Client: A phenylalanine sits on a loop at the site I care about, on a ChrR-like cupin domain-containing protein from Arcobacteraceae. My binder is a nanobody.

The target sequence is: MQLANFNGIVSNLLDNITPVEITKGVSQYILWKNNDGKLTAIYKFEKNSKLPFLDEHNLFDEHIFVISGVFNDGNKKYKEGSFIINPKGTSHIPQSEEGCTILVTNE

The starting nanobody is: EVQLVESGGGLVQAGGSLRLFCAASGFTVSDYPISWLRQAPGKRREWVALIRSSGSTLYADSVKDRFTISRDNAKNTVSLQMNSLKPEDTAIYFCARQNHDDGSLLQGSFDYWGQGTQVTVSS

The two are predicted to dock like this:
């Protein structure tokens, strides 16, 4: 009988994370990171929040999943359930009129 | 070993000024973005100011025109000049190094932190 292998599994609970407010109305919850600049994080955007400058992606592709609400990247609005890949070299102005929660990873 | 050590905190009356210092060891301050963040009692930690490796600076709206971040490469320090202080500026102030200089707030993380220095602004 084979046994399941649980070695090396990492888990985290969002409620146990103290967020960093990276700008007014936008909170970062780091779920995981490594020493090579890879990151998995949740961002909560309050109503009418907006990054104060152009958010660039110069080192990694950015993957975004919209968990709830509506994410606006300054060009398009993405509803709950949307998945977005922002290739290296792209930039945007993340914001949300009604508020949103997004998951961000990089590749 | 990478270390960041804050100093210069204290008690000041509203309208006054303080200068905070962040002494770095184990790395060159001009090679990484360095931020100041703060945390008031019962509040979430919030970003205050950033100096990039290029020397360009950014500020939270709440402190713009009152606070100035600067870097002294000879002393390997970053400082935060805080003018026109208000009671709502009361917090523990931390300096932190970001893990890379790609211009992103959504992909960056703070990999090394100082212990913090208390700033208390009385009315």
């Amino acid at each position: 009988m084979q046994l399941a292998n649980f070695n090396g599994i990492v888990s985290n609970l969002l409620d146990n994370i103290t967020p960093v407010e990276i700008t007014k109305g936008v909170s970062q919850y780091i779920l995981w990171k490594n020493n090579d600049g890879k990151l998995t994080a949740i961002y909560k955007f309050e109503k009418n929040s907006k990054l104060p400058f152009l958010d660039e992606h110069n080192l990694f592709d950015e993957h975004i999943f919209v968990i709830s609400g509506v994410f606006n990247d300054g060009n398009k609005k993405y509803k709950e359930g949307s998945f977005i890949i922002n290739p290296k070299g792209t930039s945007h102005i993340p914001q949300s009129e009604e508020g949103c929660t997004i998951l961000v990873t990089n590749e | 070993e990478v270390q960041l050590v804050e100093s210069g905190g204290g008690l000041v009356q509203a309208g006054g000024s303080l200068r905070l210092f962040c002494a770095a060891s184990g790395f060159t301050v001009s090679d990484y973005p360095i931020s100041w963040l703060r945390q008031a009692p019962g509040k979430r930690r919030e970003w205050v100011a950033l100096i990039r490796s290029s020397g360009s600076t950014l500020y939270a709206d709440s402190v713009k025109d009152r606070f100035t971040i600067s870097r002294d490469n000879a002393k390997n320090t970053v400082s935060l000049q805080m003018n026109s202080l208000k009671p709502e500026d009361t917090a523990i102030y931390f300096c932190a190094r970001q893990n890379h200089d790609d211009g992103s707030l959504l992909q960056g993380s703070f990999d090394y932190w100082g212990q913090g220095t208390q700033v208390t602004v009385s009315s």

Consultant: Every structure and outcome here is computed, with nothing measured in a lab. Numbering runs sequentially along each chain and follows no antibody scheme. The baseline is the best design so far, and each trial builds on it.

Client: Tell me whether L105H, in CDR3, leaves binding better or worse than the start.

Consultant: Worse, by prediction. Neither version settles into a reliable pose on the target, so contacts can't explain the difference. The start remains the baseline.

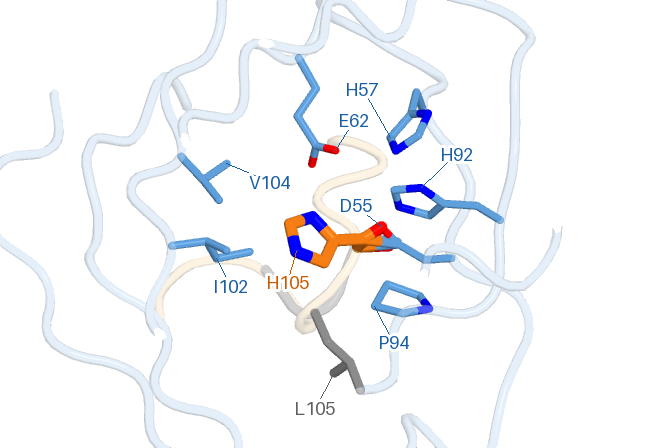
L105H near target D55, H57 and E62, with the old binder laid onto the new pose, the old side chain gray, the new one orange and target residues blue. Throughout, dashed lines are the polar contacts of just the one model drawn; the text goes by what most predictions agree on, which may be fewer bonds.

Client: Is the L58I variant, edited in CDR2, predicted to bind more strongly?

Consultant: Yes, it appears to, and it becomes the baseline. The binder now has a credible pose, with I58 resting against the target's loop phenylalanine, F53. Isoleucine branches closer to the backbone than leucine, which may present a better surface to that ring.

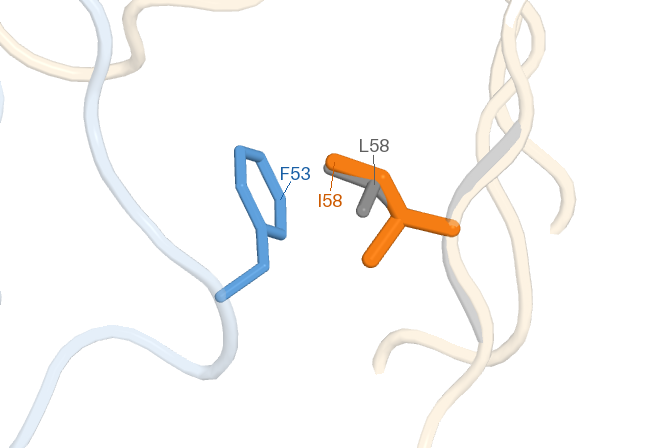
L58I beside target F53, with the old binder laid onto the new pose.

Client: With I58 in place, would you keep L105H or drop it?

Consultant: Drop it; predicted binding suffers badly. Binder L105 lies against target L51, P52 and F53, and its backbone hydrogen-bonds to target Y43 and D55. With histidine the pose becomes uncertain. In this baseline, a polar ring may be a poor substitute on that hydrophobic patch.

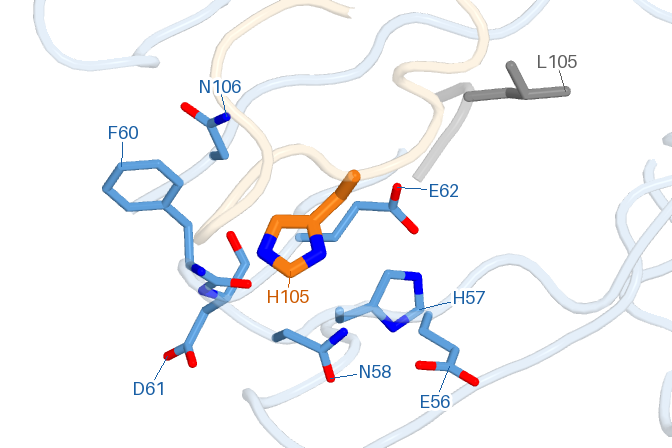
L105H with the variant laid onto the earlier pose, showing target E56, H57, F60 and E62.

Client: Is Q107V, in CDR3, something I'd regret ordering?

Consultant: Probably; modelled binding gets worse. Binder Q107 hydrogen-bonds to the backbone of target F60 and touches target E62. Valine yields no dependable pose, plausibly because its side chain cannot hydrogen-bond in this polar spot.

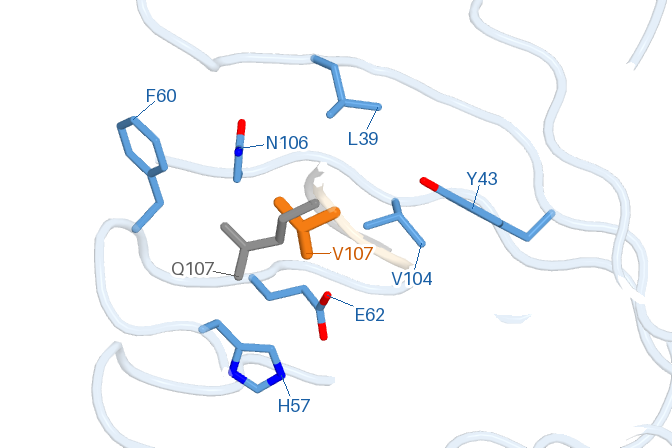
Q107V among target F60, E62 and N106.

Client: Is H100Y, also in CDR3, worse at binding than the baseline?

Consultant: Yes, it is predicted to be worse. Binder H100 rests on target G37, while the tyrosine variant can't be placed reliably, leaving no new contacts to explain the loss.

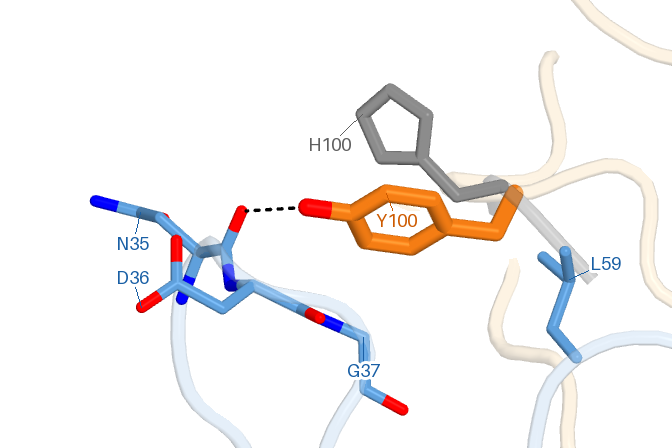
H100Y near target N35, D36, G37 and L59.

Client: Does Q107N leave binding better or worse?

Consultant: Neither; predicted binding looks about equal, so the baseline keeps Q107. Asparagine gives up the bond to target F60 but forms one to target E62, which it still touches. Set beside valine, this suggests that the amide matters more than its reach.

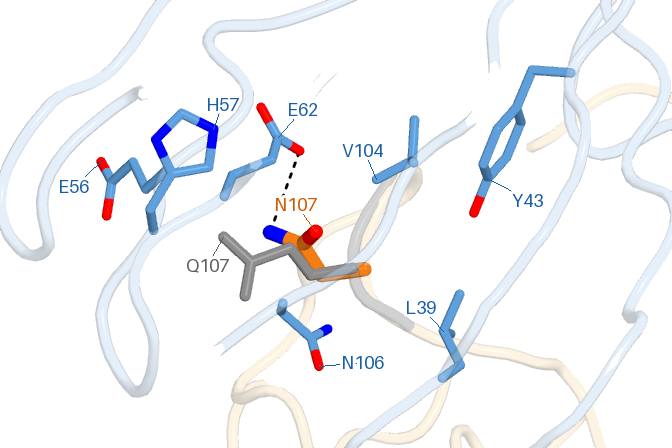
Q107N among target H57, E62 and N106.

Client: Is a variant combining H100Y, L105H and G108M in CDR3 predicted to bind more strongly?

Consultant: Yes, it appears to bind far more strongly, and all three edits enter the baseline. Binder Y100 covers target D36 as well as G37 and hydrogen-bonds to the backbone of target N35. Binder H105 keeps leucine's contacts with target L51, F53 and D55 and loses those with Y43 and P52, but it now touches target I22 and bonds to its backbone. Binder M108 retains glycine's backbone bond to target Q28 and also leans on I22.

In the binder's framework, R44 trades an internal salt bridge for contacts with target P19 and Y29, and D61 replaces W47 against target P52. Two of these edits lose on their own, so their effects seem to depend on context. G108M is untested alone and can't take sole credit.

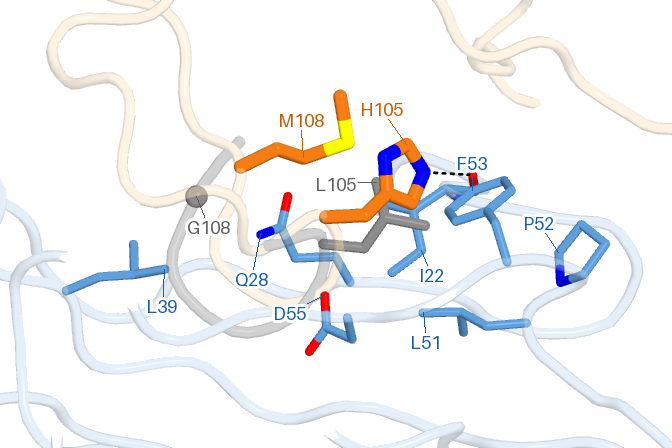
L105H and G108M with target I22, Q28, L51, F53 and D55.

Client: Would you keep or drop D102T, in CDR3?

Consultant: Keep it; predicted binding improves greatly, making this the baseline. Binder D102 lies along target residues H57 to F60, hydrogen-bonding to the backbone of N58, L59 and F60. Threonine retains only the backbone pairing with N58 and the packing against F60.

Elsewhere, binder S104 and L106 gain contacts with target E62, while the hydrogen bonds from binder H105 to target I22 and binder L106 to target D55 disappear, as does binder Q107's contact with target L39. Removing a negative charge near the target's acidic D55, E56 and E62 may let the loop seat better despite those losses.

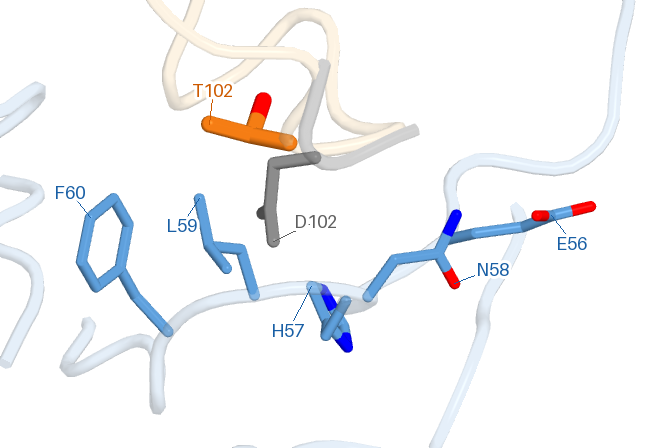
D102T beside target H57, N58, L59 and F60.

Client: Would I regret ordering T102D, H105L and M108L together?

Consultant: Probably; computed binding gets far worse. Binder D102 regains its bonds to the target loop, but neither L105 nor L108 reaches target I22 as histidine and methionine do. Binder W47 also leaves target F53, and binder S104 loses its backbone pairing with target E56. New packing against target L51 and L39 apparently can't compensate. The restored charge and the lost I22 contacts are both plausible causes.

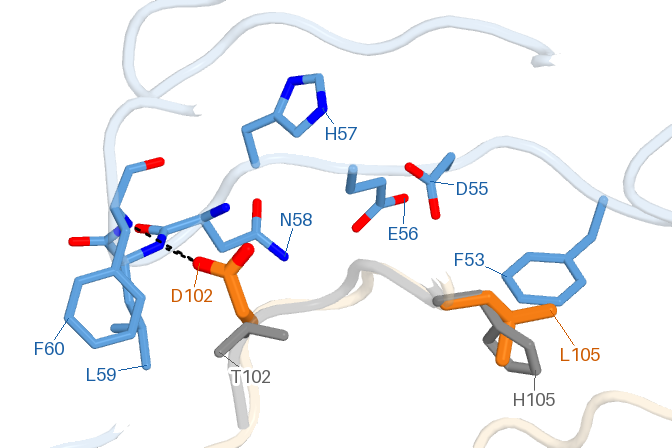
T102D and H105L with target F53, D55, N58 and F60.

Client: Is the CDR3 combination Y100A, G103Q and D111P worse at binding than the baseline?

Consultant: Yes, far worse in the prediction, with no trustworthy pose. In the baseline, Y100 covers target D36, G37 and L59, G103 pairs backbones with target E56, and D111 forms a salt bridge with target K33. The edits remove a ring, a flexible glycine and a charge at once, and any of those could matter.

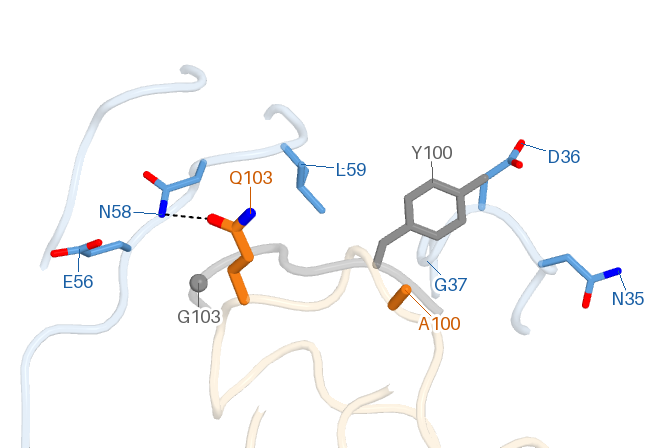
G103Q and Y100A near target D36, G37, E56 and L59.

Client: Tell me whether D111G alone leaves binding better or worse.

Consultant: Much worse, as modelled. Glycine cannot make the salt bridge to target K33, and the binder's placement becomes unclear. That points to the charge pair, though glycine could also loosen the base of CDR3.

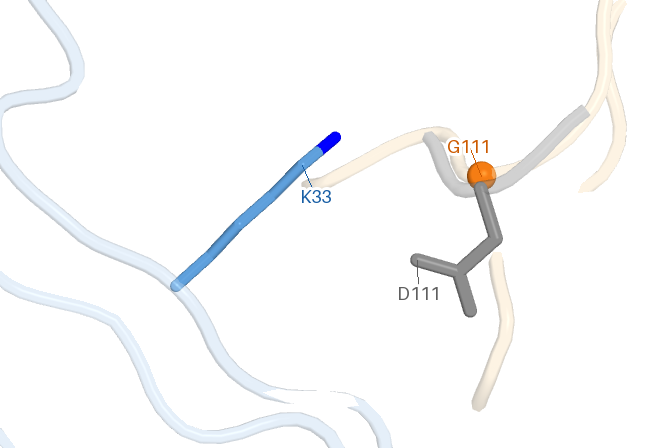
D111G beside target K33.

Client: Is a variant with I58V, Y100W and S109D predicted to bind more strongly?

Consultant: No, it appears to bind far more weakly, and the contacts don't explain why. Binder V58 still meets target F53. Binder W100 keeps tyrosine's packing and adds a bond to the backbone of target N35. In CDR3, S109 only grazes target I30, K33 and L39, whereas D109 forms a salt bridge with K33. Added contacts evidently don't guarantee a better design.

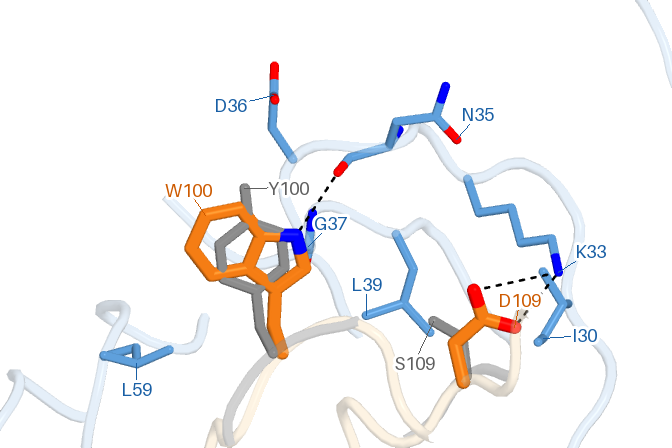
Y100W and S109D with target K33, N35, D36, G37 and L59.

Client: Would you keep L106I, in CDR3, or drop it?

Consultant: Drop it; expected binding suffers severely. Binder L106 nestles against target Y43, E62 and P94, with its backbone bonded to Y43. Isoleucine gives no convincing pose. Both are hydrophobic and equal in size, so the position of the branch probably matters here.

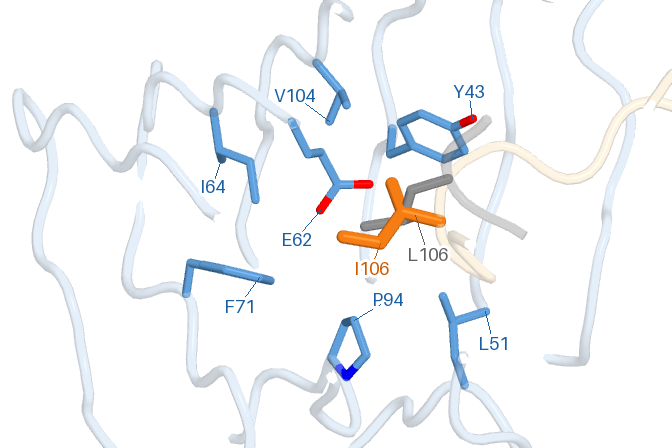
L106I among target Y43, E62, I64 and P94.

Client: Is F110D, further along CDR3, an order I'd regret?

Consultant: Probably; predicted binding falls sharply and the pose is unresolved. Binder F110 hydrogen-bonds to target K33 through its backbone, which aspartate could do too, so that contact doesn't explain the loss. The ring may instead support the loop's own shape.

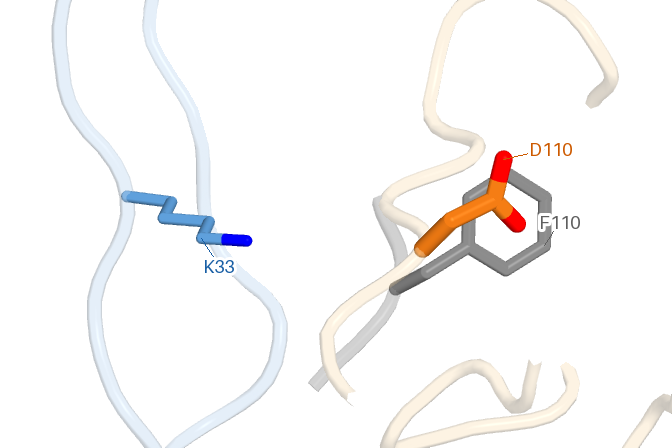
F110D beside target K33.

Client: Is the variant with D101S, S104R and H105V, all in CDR3, worse at binding than the baseline?

Consultant: Yes, it is computed to be far worse, and it lacks a reliable pose. Binder D101 only brushes target N58 and L59, but S104 hydrogen-bonds to target D55, E56 and E62, and H105 touches target I22 and F53. Arginine may be too bulky for serine's place despite its complementary charge, though this trial can't separate the edits.

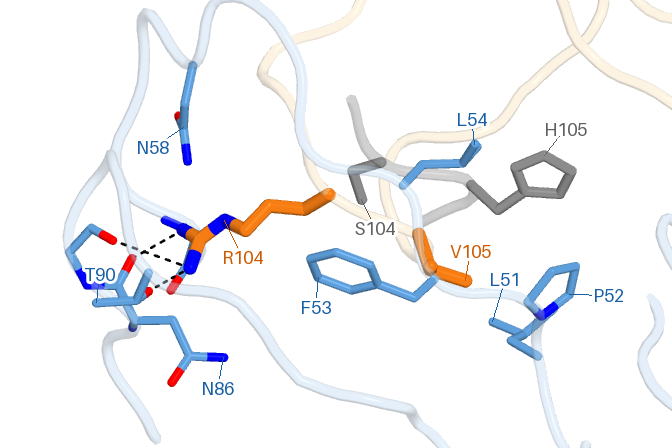
S104R and H105V near target L51, P52, F53 and E62.

Client: Do Y59Q in CDR2, T102A and D111S together leave binding better or worse?

Consultant: Far worse, by prediction, with no clear docking position. Binder Y59 only skims target F53, while T102 rests against target F60 and D111 pairs with target K33. Losing that salt bridge fits the D111G result, but the other edits may contribute.

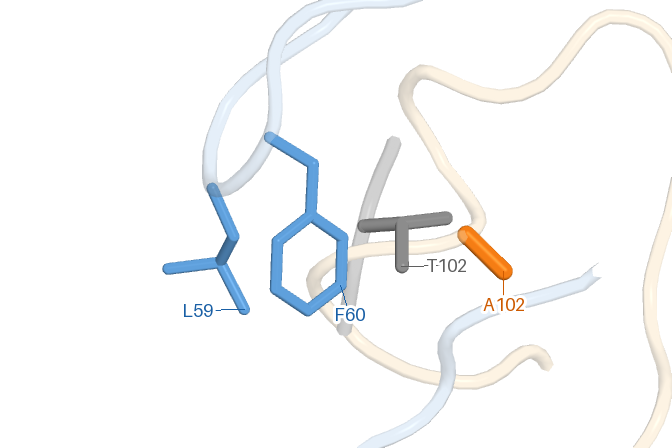
T102A beside target L59 and F60.

Client: Which design comes out best, and what does this target want?

Consultant: The best carries L58I, H100Y, D102T, L105H and G108M. Its modelled interface is confident, and it is predicted to bind far better than the start.

Its sequence is: EVQLVESGGGLVQAGGSLRLFCAASGFTVSDYPISWLRQAPGKRREWVALIRSSGSTIYADSVKDRFTISRDNAKNTVSLQMNSLKPEDTAIYFCARQNYDTGSHLQMSFDYWGQGTQVTVSS

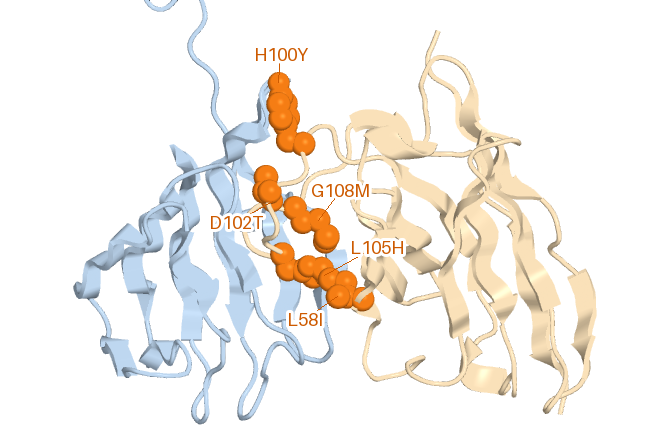
The final complex, with the target pale blue, the binder pale orange and side chains that differ from the start as orange spheres.

Consultant: The predictions favor a CDR3 that pairs its backbone with target E56 and N58, while framework R45 and W47 pair theirs with target E21. Around target F53 and I22, they favor isoleucine at binder position 58, plus H105 and M108. Those two are supported only as a set with Y100, which covers target D36, G37 and L59.

Near the target's acidic stretch, they favor neutral polar side chains on the binder: threonine at 102, an amide at 107 and, less certainly, a small serine at 104. They also favor leucine at binder 106 against target Y43 and P94, phenylalanine at 110, and aspartate at 111 facing target K33. They disfavor aspartate at binder 102 or 110, isoleucine at 106, valine at 107, and giving up the salt bridge at 111.